# Substitutions in a nanobody designed against Galdieria Mediator subunit 31

The target was Mediator of RNA polymerase II transcription subunit 31 from Galdieria.

Target sequence: MEHSPITEKERFELELELLESFANPMYIHYLAQSGLLDDPAFQRYLHYLQYWQRKPYVYYVEFPHALAFLKLLQVESFRQAMKRQEFALMVYQQQVCSEITCNGK

Starting nanobody, numbered sequentially along the chain: EVQLVESGGGTVQPGGSLRLSCEVSGTIDNILLAGWDRQAPGKQRELVATIYSNGSLEYADSVKGRFAISRDKDKNTVYLEMNNLKPEDTAVYYCDVVVFDPRTRTISLSWGQGTQVTVSS

Computed backbone of the complex, before any changes:
């Protein structure tokens, strides 16, 4: 099977797709439980992704929560807390409530 | 599945140079980063150099200016050129990659078995 190198456009789009997956706290919880958030190589990758916070890359991000969670992912206590399902669900519920008023929740 | 084979290690005098190679094979949709770690006897594994998918580079302070990481996308090979080697560079050097599969949204880490670098007079 021939495997052609991906184009710069394809690389850009794949990286953006991964970044925007971070807008889902339950995806971050999955990464935490799998041990990826503890891996130094992946932590360096998360730091590398911060360039999407700056112009012009920030203009391509459709889900701004992805960038907010990317900032939180730089913090060890957040990475550790996201291992716990109850904490990840609390983060998810807070995200939903901030966009829709939640009474008694 | 990704497989990594390191080569190019050996024994060299202080001030000498070596070039490490890491051949990456298997199903490779998107390599998010490739890099080199090292582990000296009795010490913890240490990150040495990283090349990201967009071509940007990062180095540990202890090797900055002496080591150069590069990637040949046509050969799926990652290189570490090590210059002005010092005894403290003695270690087993490991190649690693982080791969993303956008279809399943899975991320995987792979390491090679390592290549020995020894710097002695």
């Amino acid at each position: 099977m021939e495997h052609s190198p991906i184009t710069e456009k394809e690389r850009f789009e794949l990286e953006l797709e991964l970044l925007e997956s971070f807008a889902n706290p339950m995806y971050i919880h999955y990464l935490a439980q799998s041990g990826l958030l503890d891996d130094p190589a992946f932590q360096r990758y998360l730091h590398y992704l911060q360039y999407w916070q700056r112009k012009p890359y920030v203009y391509y991000v459709e889900f701004p929560h992805a960038l907010a969670f990317l900032k939180l992912l730089q913090v060890e206590s957040f990475r550790q807390a996201m291992k716990r399902q109850e904490f990840a669900l609390m983060v998810y519920q807070q995200q939903v409530c901030s966009e829709i008023t939640c009474n008694g929740k | 599945e990704v497989q990594l084979v390191e080569s190019g290690g050996g024994t060299v005098q202080p001030g000498g140079s070596l070039r490490l190679s890491c051949e990456v094979s298997g199903t490779i949709d998107n390599i998010l980063l490739a890099g080199w770690d090292r582990q000296a006897p009795g010490k913890q594994r240490e990150l040495v150099a990283t090349i990201y998918s967009n071509g940007s580079l990062e180095y540990a302070d202890s090797v900055k200016g002496r080591f150069a990481i590069s990637r040949d996308k046509d050969k799926n090979t990652v290189y570490l050129e090590m210059n002005n080697l010092k005894p403290e560079d003695t270690a087993v050097y490991y190649c690693d990659v982080v791969v993303f599969d956008p279809r399943t949204r899975t991320i995987s880490l792979s390491w090679g078995q390592g290549t020995q670098v020894t710097v002695s007079s």

All structures and binding effects described here were computed, not measured.

## The CDR loops along the target helices

The first mutant combined N30K in CDR1 with S53N in CDR2. Binder N30 had rested against target L14, while S53 had touched target R11 and hydrogen-bonded to E15. Adding the pair was predicted to make binding much weaker. No reliable bound arrangement emerged, so neither substitution could be singled out, and the starting design was retained.

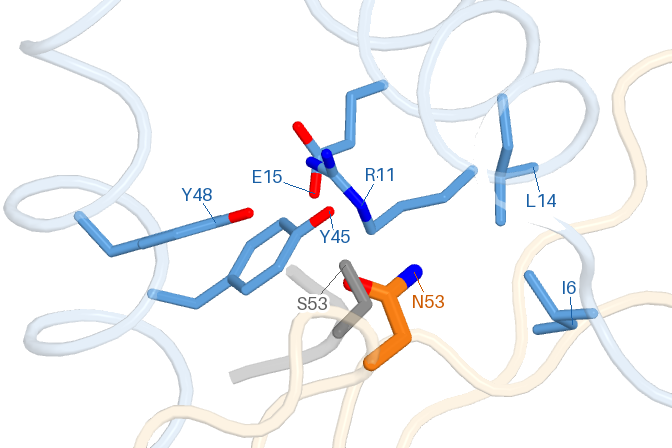
Binder S53N near target R11, L14 and E15, with the old side chain gray, the new one orange and target residues blue. Here and below, any dashes link polar atoms that lie close in one sampled model; a bond that most other predictions lack is treated as absent in the text.

The next mutant paired N54L in CDR2 with I107L in CDR3. Binder N54 had contacted target R11 and hydrogen-bonded to Y48, and I107 had sat among target L18, L36 and F42. The computed outcome for target engagement was a large loss, and both were discarded. The complex could not be modelled with confidence. Removal of the polar amide or the altered branching at position 107 may have contributed.

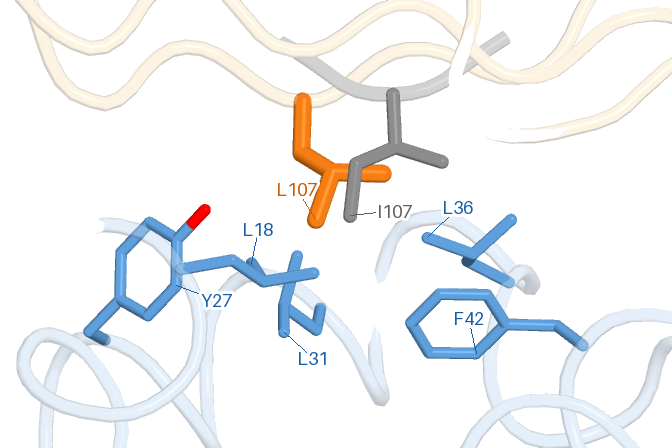
Binder I107L beside target L18, L36 and F42.

F100I replaced a CDR3 ring that had lain against target L18. Predicted binding deteriorated, and phenylalanine stayed. The isoleucine reached target L14 and L18, but among other shifts, binder P102 lost target L14 and binder I28 lost its backbone hydrogen bond to target H3. A short, β-branched side chain may have seated the loop less well.

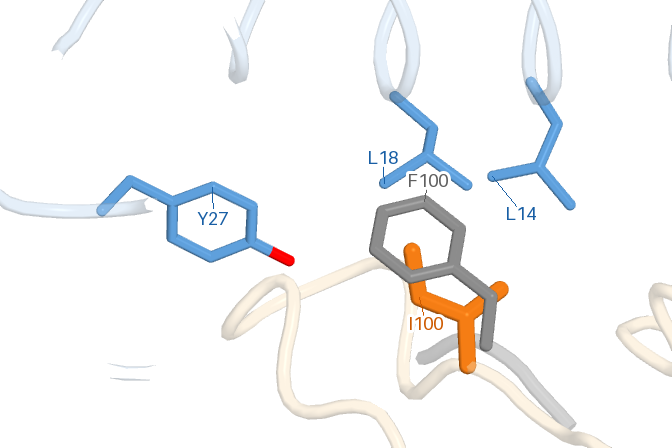
Binder F100I with target L14, L18 and Y27.

S53K changed the CDR2 serine that had touched target R11 and hydrogen-bonded to E15. This substitution was expected to weaken binding greatly and was dropped. The nanobody had no dependable placement on the target. A long, positive side chain may have been poorly accommodated beside target R11, despite the nearby glutamate.

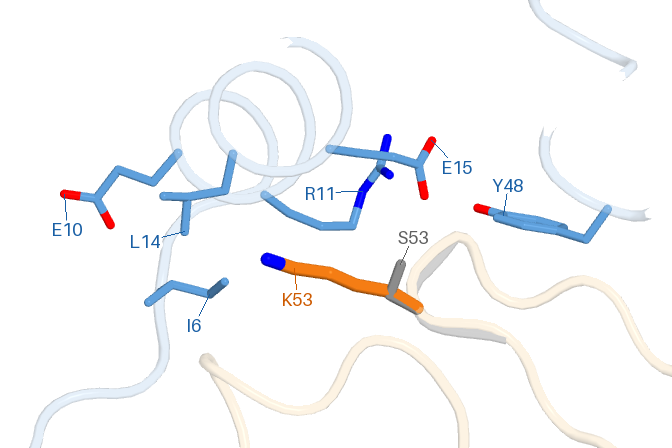
Binder S53K, laid onto the earlier design's pose, near target R11, L14 and E15.

L33I altered a CDR1 leucine that had contacted target A41 and Y45. The modelled result was a large loss of engagement, so leucine was kept. The isoleucine touched target R44 and Y45, while binder I28, N30 and L32 lost contacts with target H3, L14 and L18, respectively. Branching close to the backbone probably disturbed the wider loop.

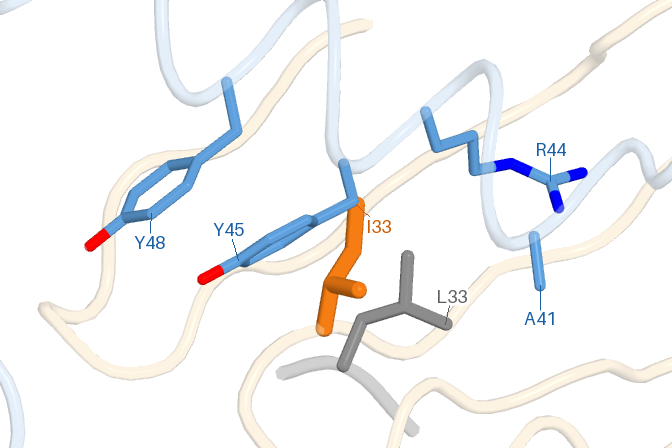
Binder L33I beside target A41, R44 and Y45.

N54D and F100Y were introduced together, at positions that had contacted target R11 and Y48, and target L18, respectively. Binding deteriorated sharply in the prediction, and neither was carried forward. Without a trustworthy model of the complex, the effect of the new negative charge could not be separated from that of a hydroxyl near a hydrophobic surface.

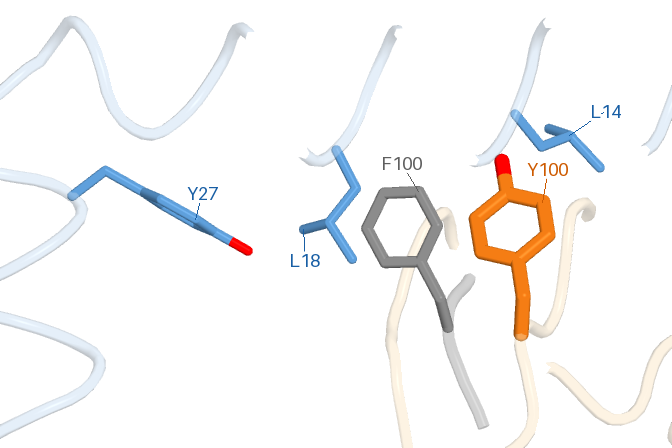
Binder F100Y, laid onto the earlier design's pose, with target L14, L18 and Y27.

## Around target F42, Y45 and Y48

V98L lengthened a CDR3 residue that had only grazed target F42. Adding it was predicted to tighten binding, and this mutant became the best design so far. The leucine lay against both target F42 and Y45, and binder D29 gained target I6, although contacts with target H3, P40 and A41 were lost. The extra carbon probably filled space beside the two aromatic rings that valine could not reach.

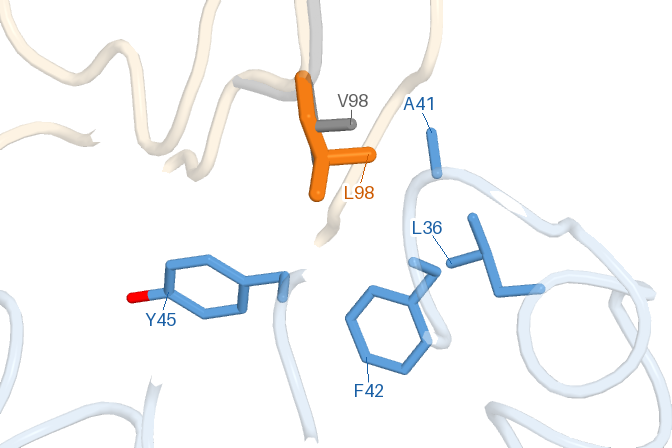
Binder V98L with target L36, A41, F42 and Y45.

On the V98L background, S56V replaced a CDR2 serine in marginal contact with target Y48. The predicted outcome was a loss of engagement, and serine was retained. The valine found no persistent partner, and binder D29 left target I6, although binder T50 gained a hydrogen bond to target R44. An exposed hydrophobic group may have offered nothing in return for the lost hydroxyl.

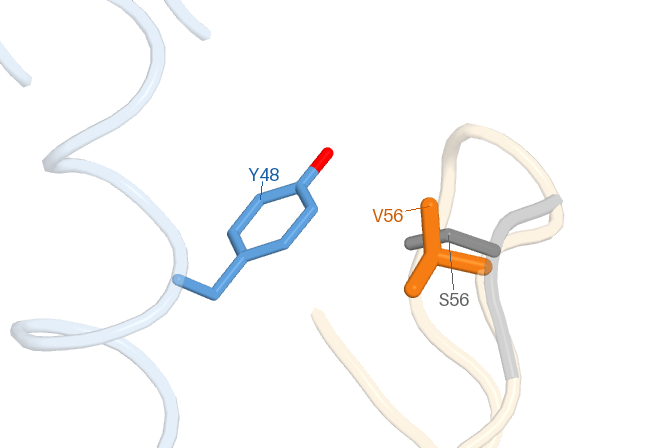
Binder S56V near target Y48.

L32F in CDR1 was combined with Y52M in CDR2. Binder L32 had bridged target L18 and Y45, and Y52 had leaned on target Y45 and Y48. Computed binding fell far below that of the best design so far, and the pair was rejected. No convincing complex was obtained. Crowding at position 32 and loss of aromatic packing at position 52 were both plausible causes.

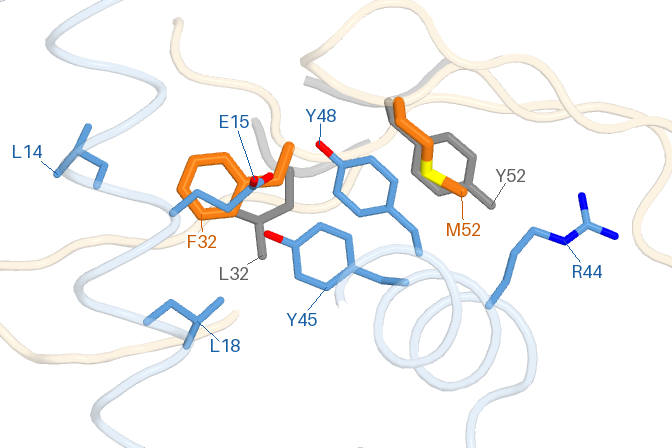
Binder L32F and Y52M among target L18, Y45 and Y48.

## Along target R11 to S21 and the adjoining hydrophobic patch

F100R put a charge in place of the CDR3 ring, which now touched target L14 and L18. The substitution was expected to make little difference to binding and was not adopted. The arginine kept the contact with target L18, formed a salt bridge with E17 and hydrogen-bonded to the L14 backbone, while binder Y52 lost target Y45. Its long aliphatic stem and polar bonds may have roughly compensated for the ring.

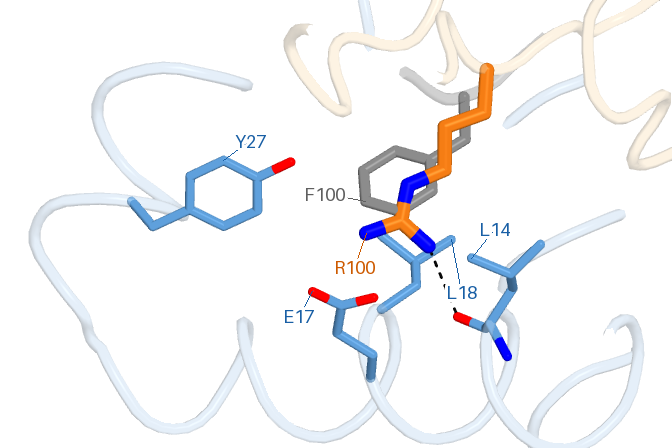
Binder F100R with target L14, E17 and L18.

I107V shortened the CDR3 residue lodged among target L18, L36 and F42. The modelled effect on engagement was a loss, so isoleucine stayed. The valine kept target L36 and F42 and gained L31 and a backbone hydrogen bond to Y30, but no longer reached L18. The smaller side chain probably filled this hydrophobic patch less completely.

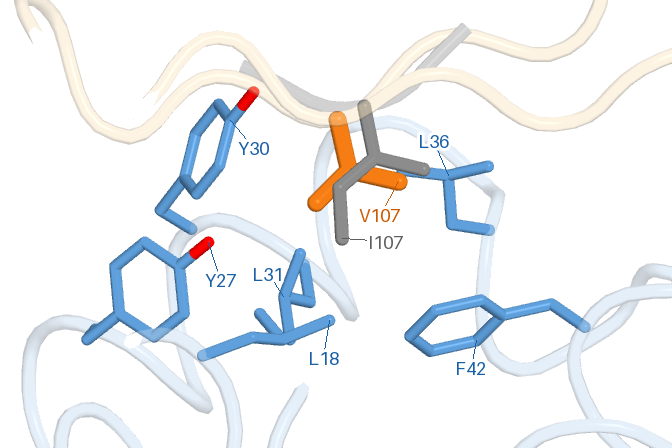
Binder I107V among target L18, Y30, L31, L36 and F42.

S53I in CDR2 was paired with T106I in CDR3. Binder S53 had touched target R11 and hydrogen-bonded to E15, whereas T106 had only brushed target Y30. Predicted binding improved, and both joined V98L in the best design so far. Binder I53 lay against target R11 and E15, I106 remained peripheral, and binder R105 regained a salt bridge with target E17. Packing along the aliphatic parts of the charged target residues may have outweighed the lost hydrogen bond, but neither substitution was tested alone.

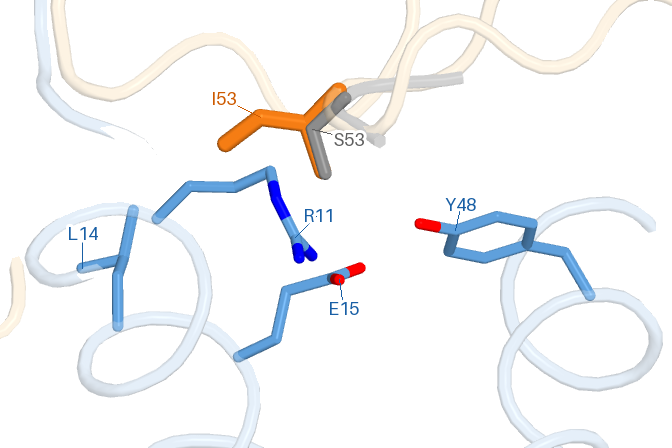
Binder S53I beside target R11, L14 and E15.

R105K changed a CDR3 arginine that had formed a salt bridge with target E17, a hydrogen bond to S21 and a backbone hydrogen bond to Y27. Lysine was predicted to leave binding about the same and was not kept. It preserved both interactions with target E17 and Y27 but lost the one with S21, suggesting that this hydrogen bond contributed little.

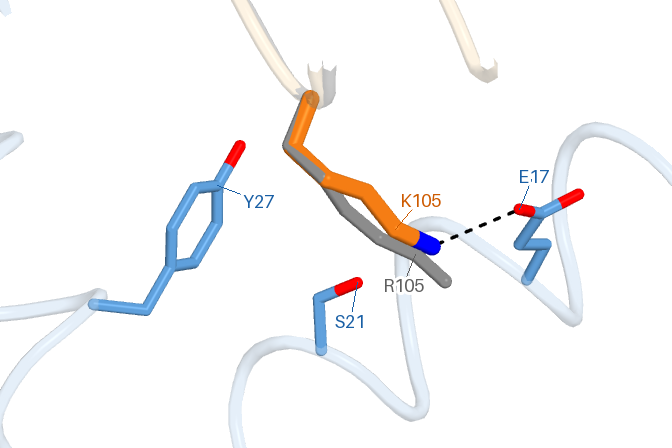
Binder R105K with target E17, S21 and Y27.

N54R and R105Y were then combined. Binder N54 had contacted target R11 and Y48, and R105 had engaged target E17, S21 and Y27. The computed outcome was essentially no change, and the pair was set aside. Binder R54 formed a salt bridge with target E8, touched R11 and F12, and hydrogen-bonded to Y51. Binder Y105 hydrogen-bonded to target E17 and kept the backbone bond to Y27. These contacts may have balanced the lost salt bridges to target E17 and R44, although the individual effects remained unknown.

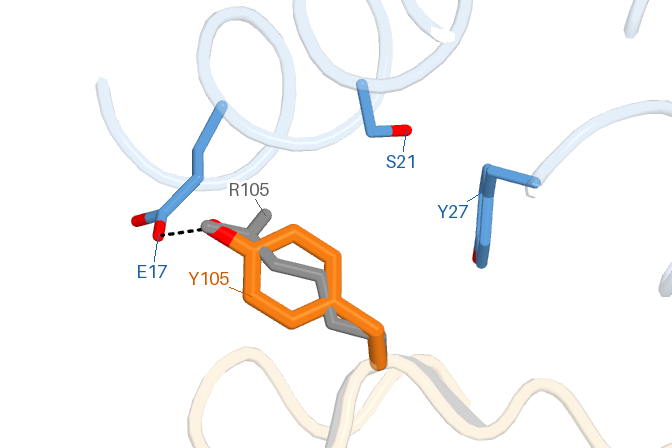
Binder R105Y beside target E17, S21 and Y27.

## CDR1 against target Y45

L32I rearranged the branching of the CDR1 leucine that had spanned target L18 and Y45. Modelled binding held steady, and leucine was retained. The isoleucine touched only target Y45, while binder I107 regained target L18 and framework L47 gained target P40 and A41. These adjustments may have offset the reduced reach.

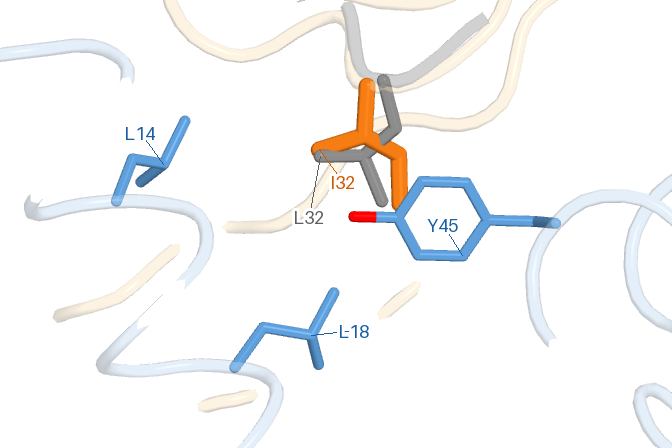
Binder L32I with target L14, L18 and Y45.

L33F enlarged the neighbouring leucine, which by then contacted only target Y45. Adding it was expected to make binding tighter, and it was carried forward. The phenylalanine covered target A41 and Y45, and binder L32, L47 and F100 gained target L14, A41 and E17, respectively. Binder D96 lost its salt bridge with target R44, and binder I107 lost target F42. The ring probably used the room beside the small alanine while maintaining contact with the tyrosine.

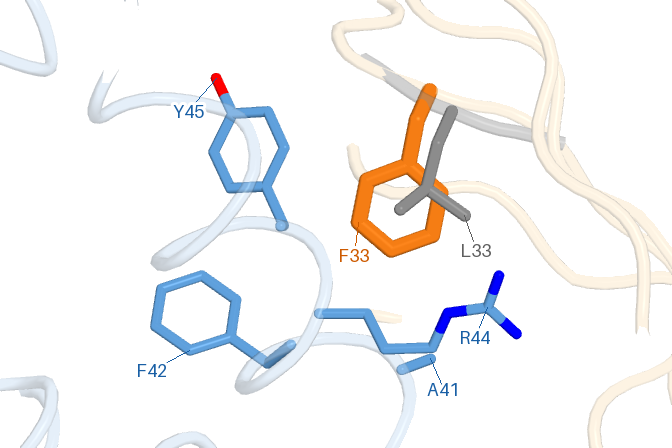
Binder L33F beside target A41, F42, R44 and Y45.

## The complete interface

The best design overall carried L33F, S53I, V98L and T106I. It was predicted to bind far better than the starting nanobody, and its interface was modelled with confidence.

Final sequence: EVQLVESGGGTVQPGGSLRLSCEVSGTIDNILFAGWDRQAPGKQRELVATIYINGSLEYADSVKGRFAISRDKDKNTVYLEMNNLKPEDTAVYYCDVLVFDPRTRIISLSWGQGTQVTVSS

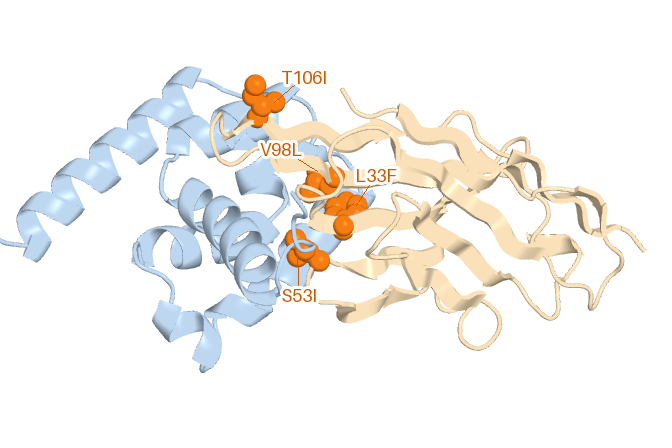
The final complex, with the target pale blue, the binder pale orange and side chains that differ from the start as orange spheres.

The predictions favoured a binder that filled the hydrophobic surface around target A41, F42 and Y45. The clearest preferences, each isolated by a single substitution, were phenylalanine at binder position 33 and leucine at 98. Isoleucine at 107 suited the patch around target L18 and L36 better than valine. Position 100 favoured a large side chain against target L14 and L18, either phenylalanine or arginine, and position 32 accepted leucine or isoleucine.

At the more polar margins, isoleucine at binder position 53 was favoured beside target R11 and E15, with the caveat that it arrived together with T106I. Arginine and lysine at 105 served about equally opposite target E17. Binder Y52 and N54 maintained contact with target Y48, although neither was varied alone.

The predictions argued against isoleucine at binder positions 33 and 100, lysine at 53, and valine at 56 and 107. The pairs N30K/S53N, N54L/I107L, N54D/F100Y and L32F/Y52M were strongly disfavoured, without implicating either member individually. Overall, added hydrophobic bulk appeared to help predicted binding where its length and branching matched the target surface.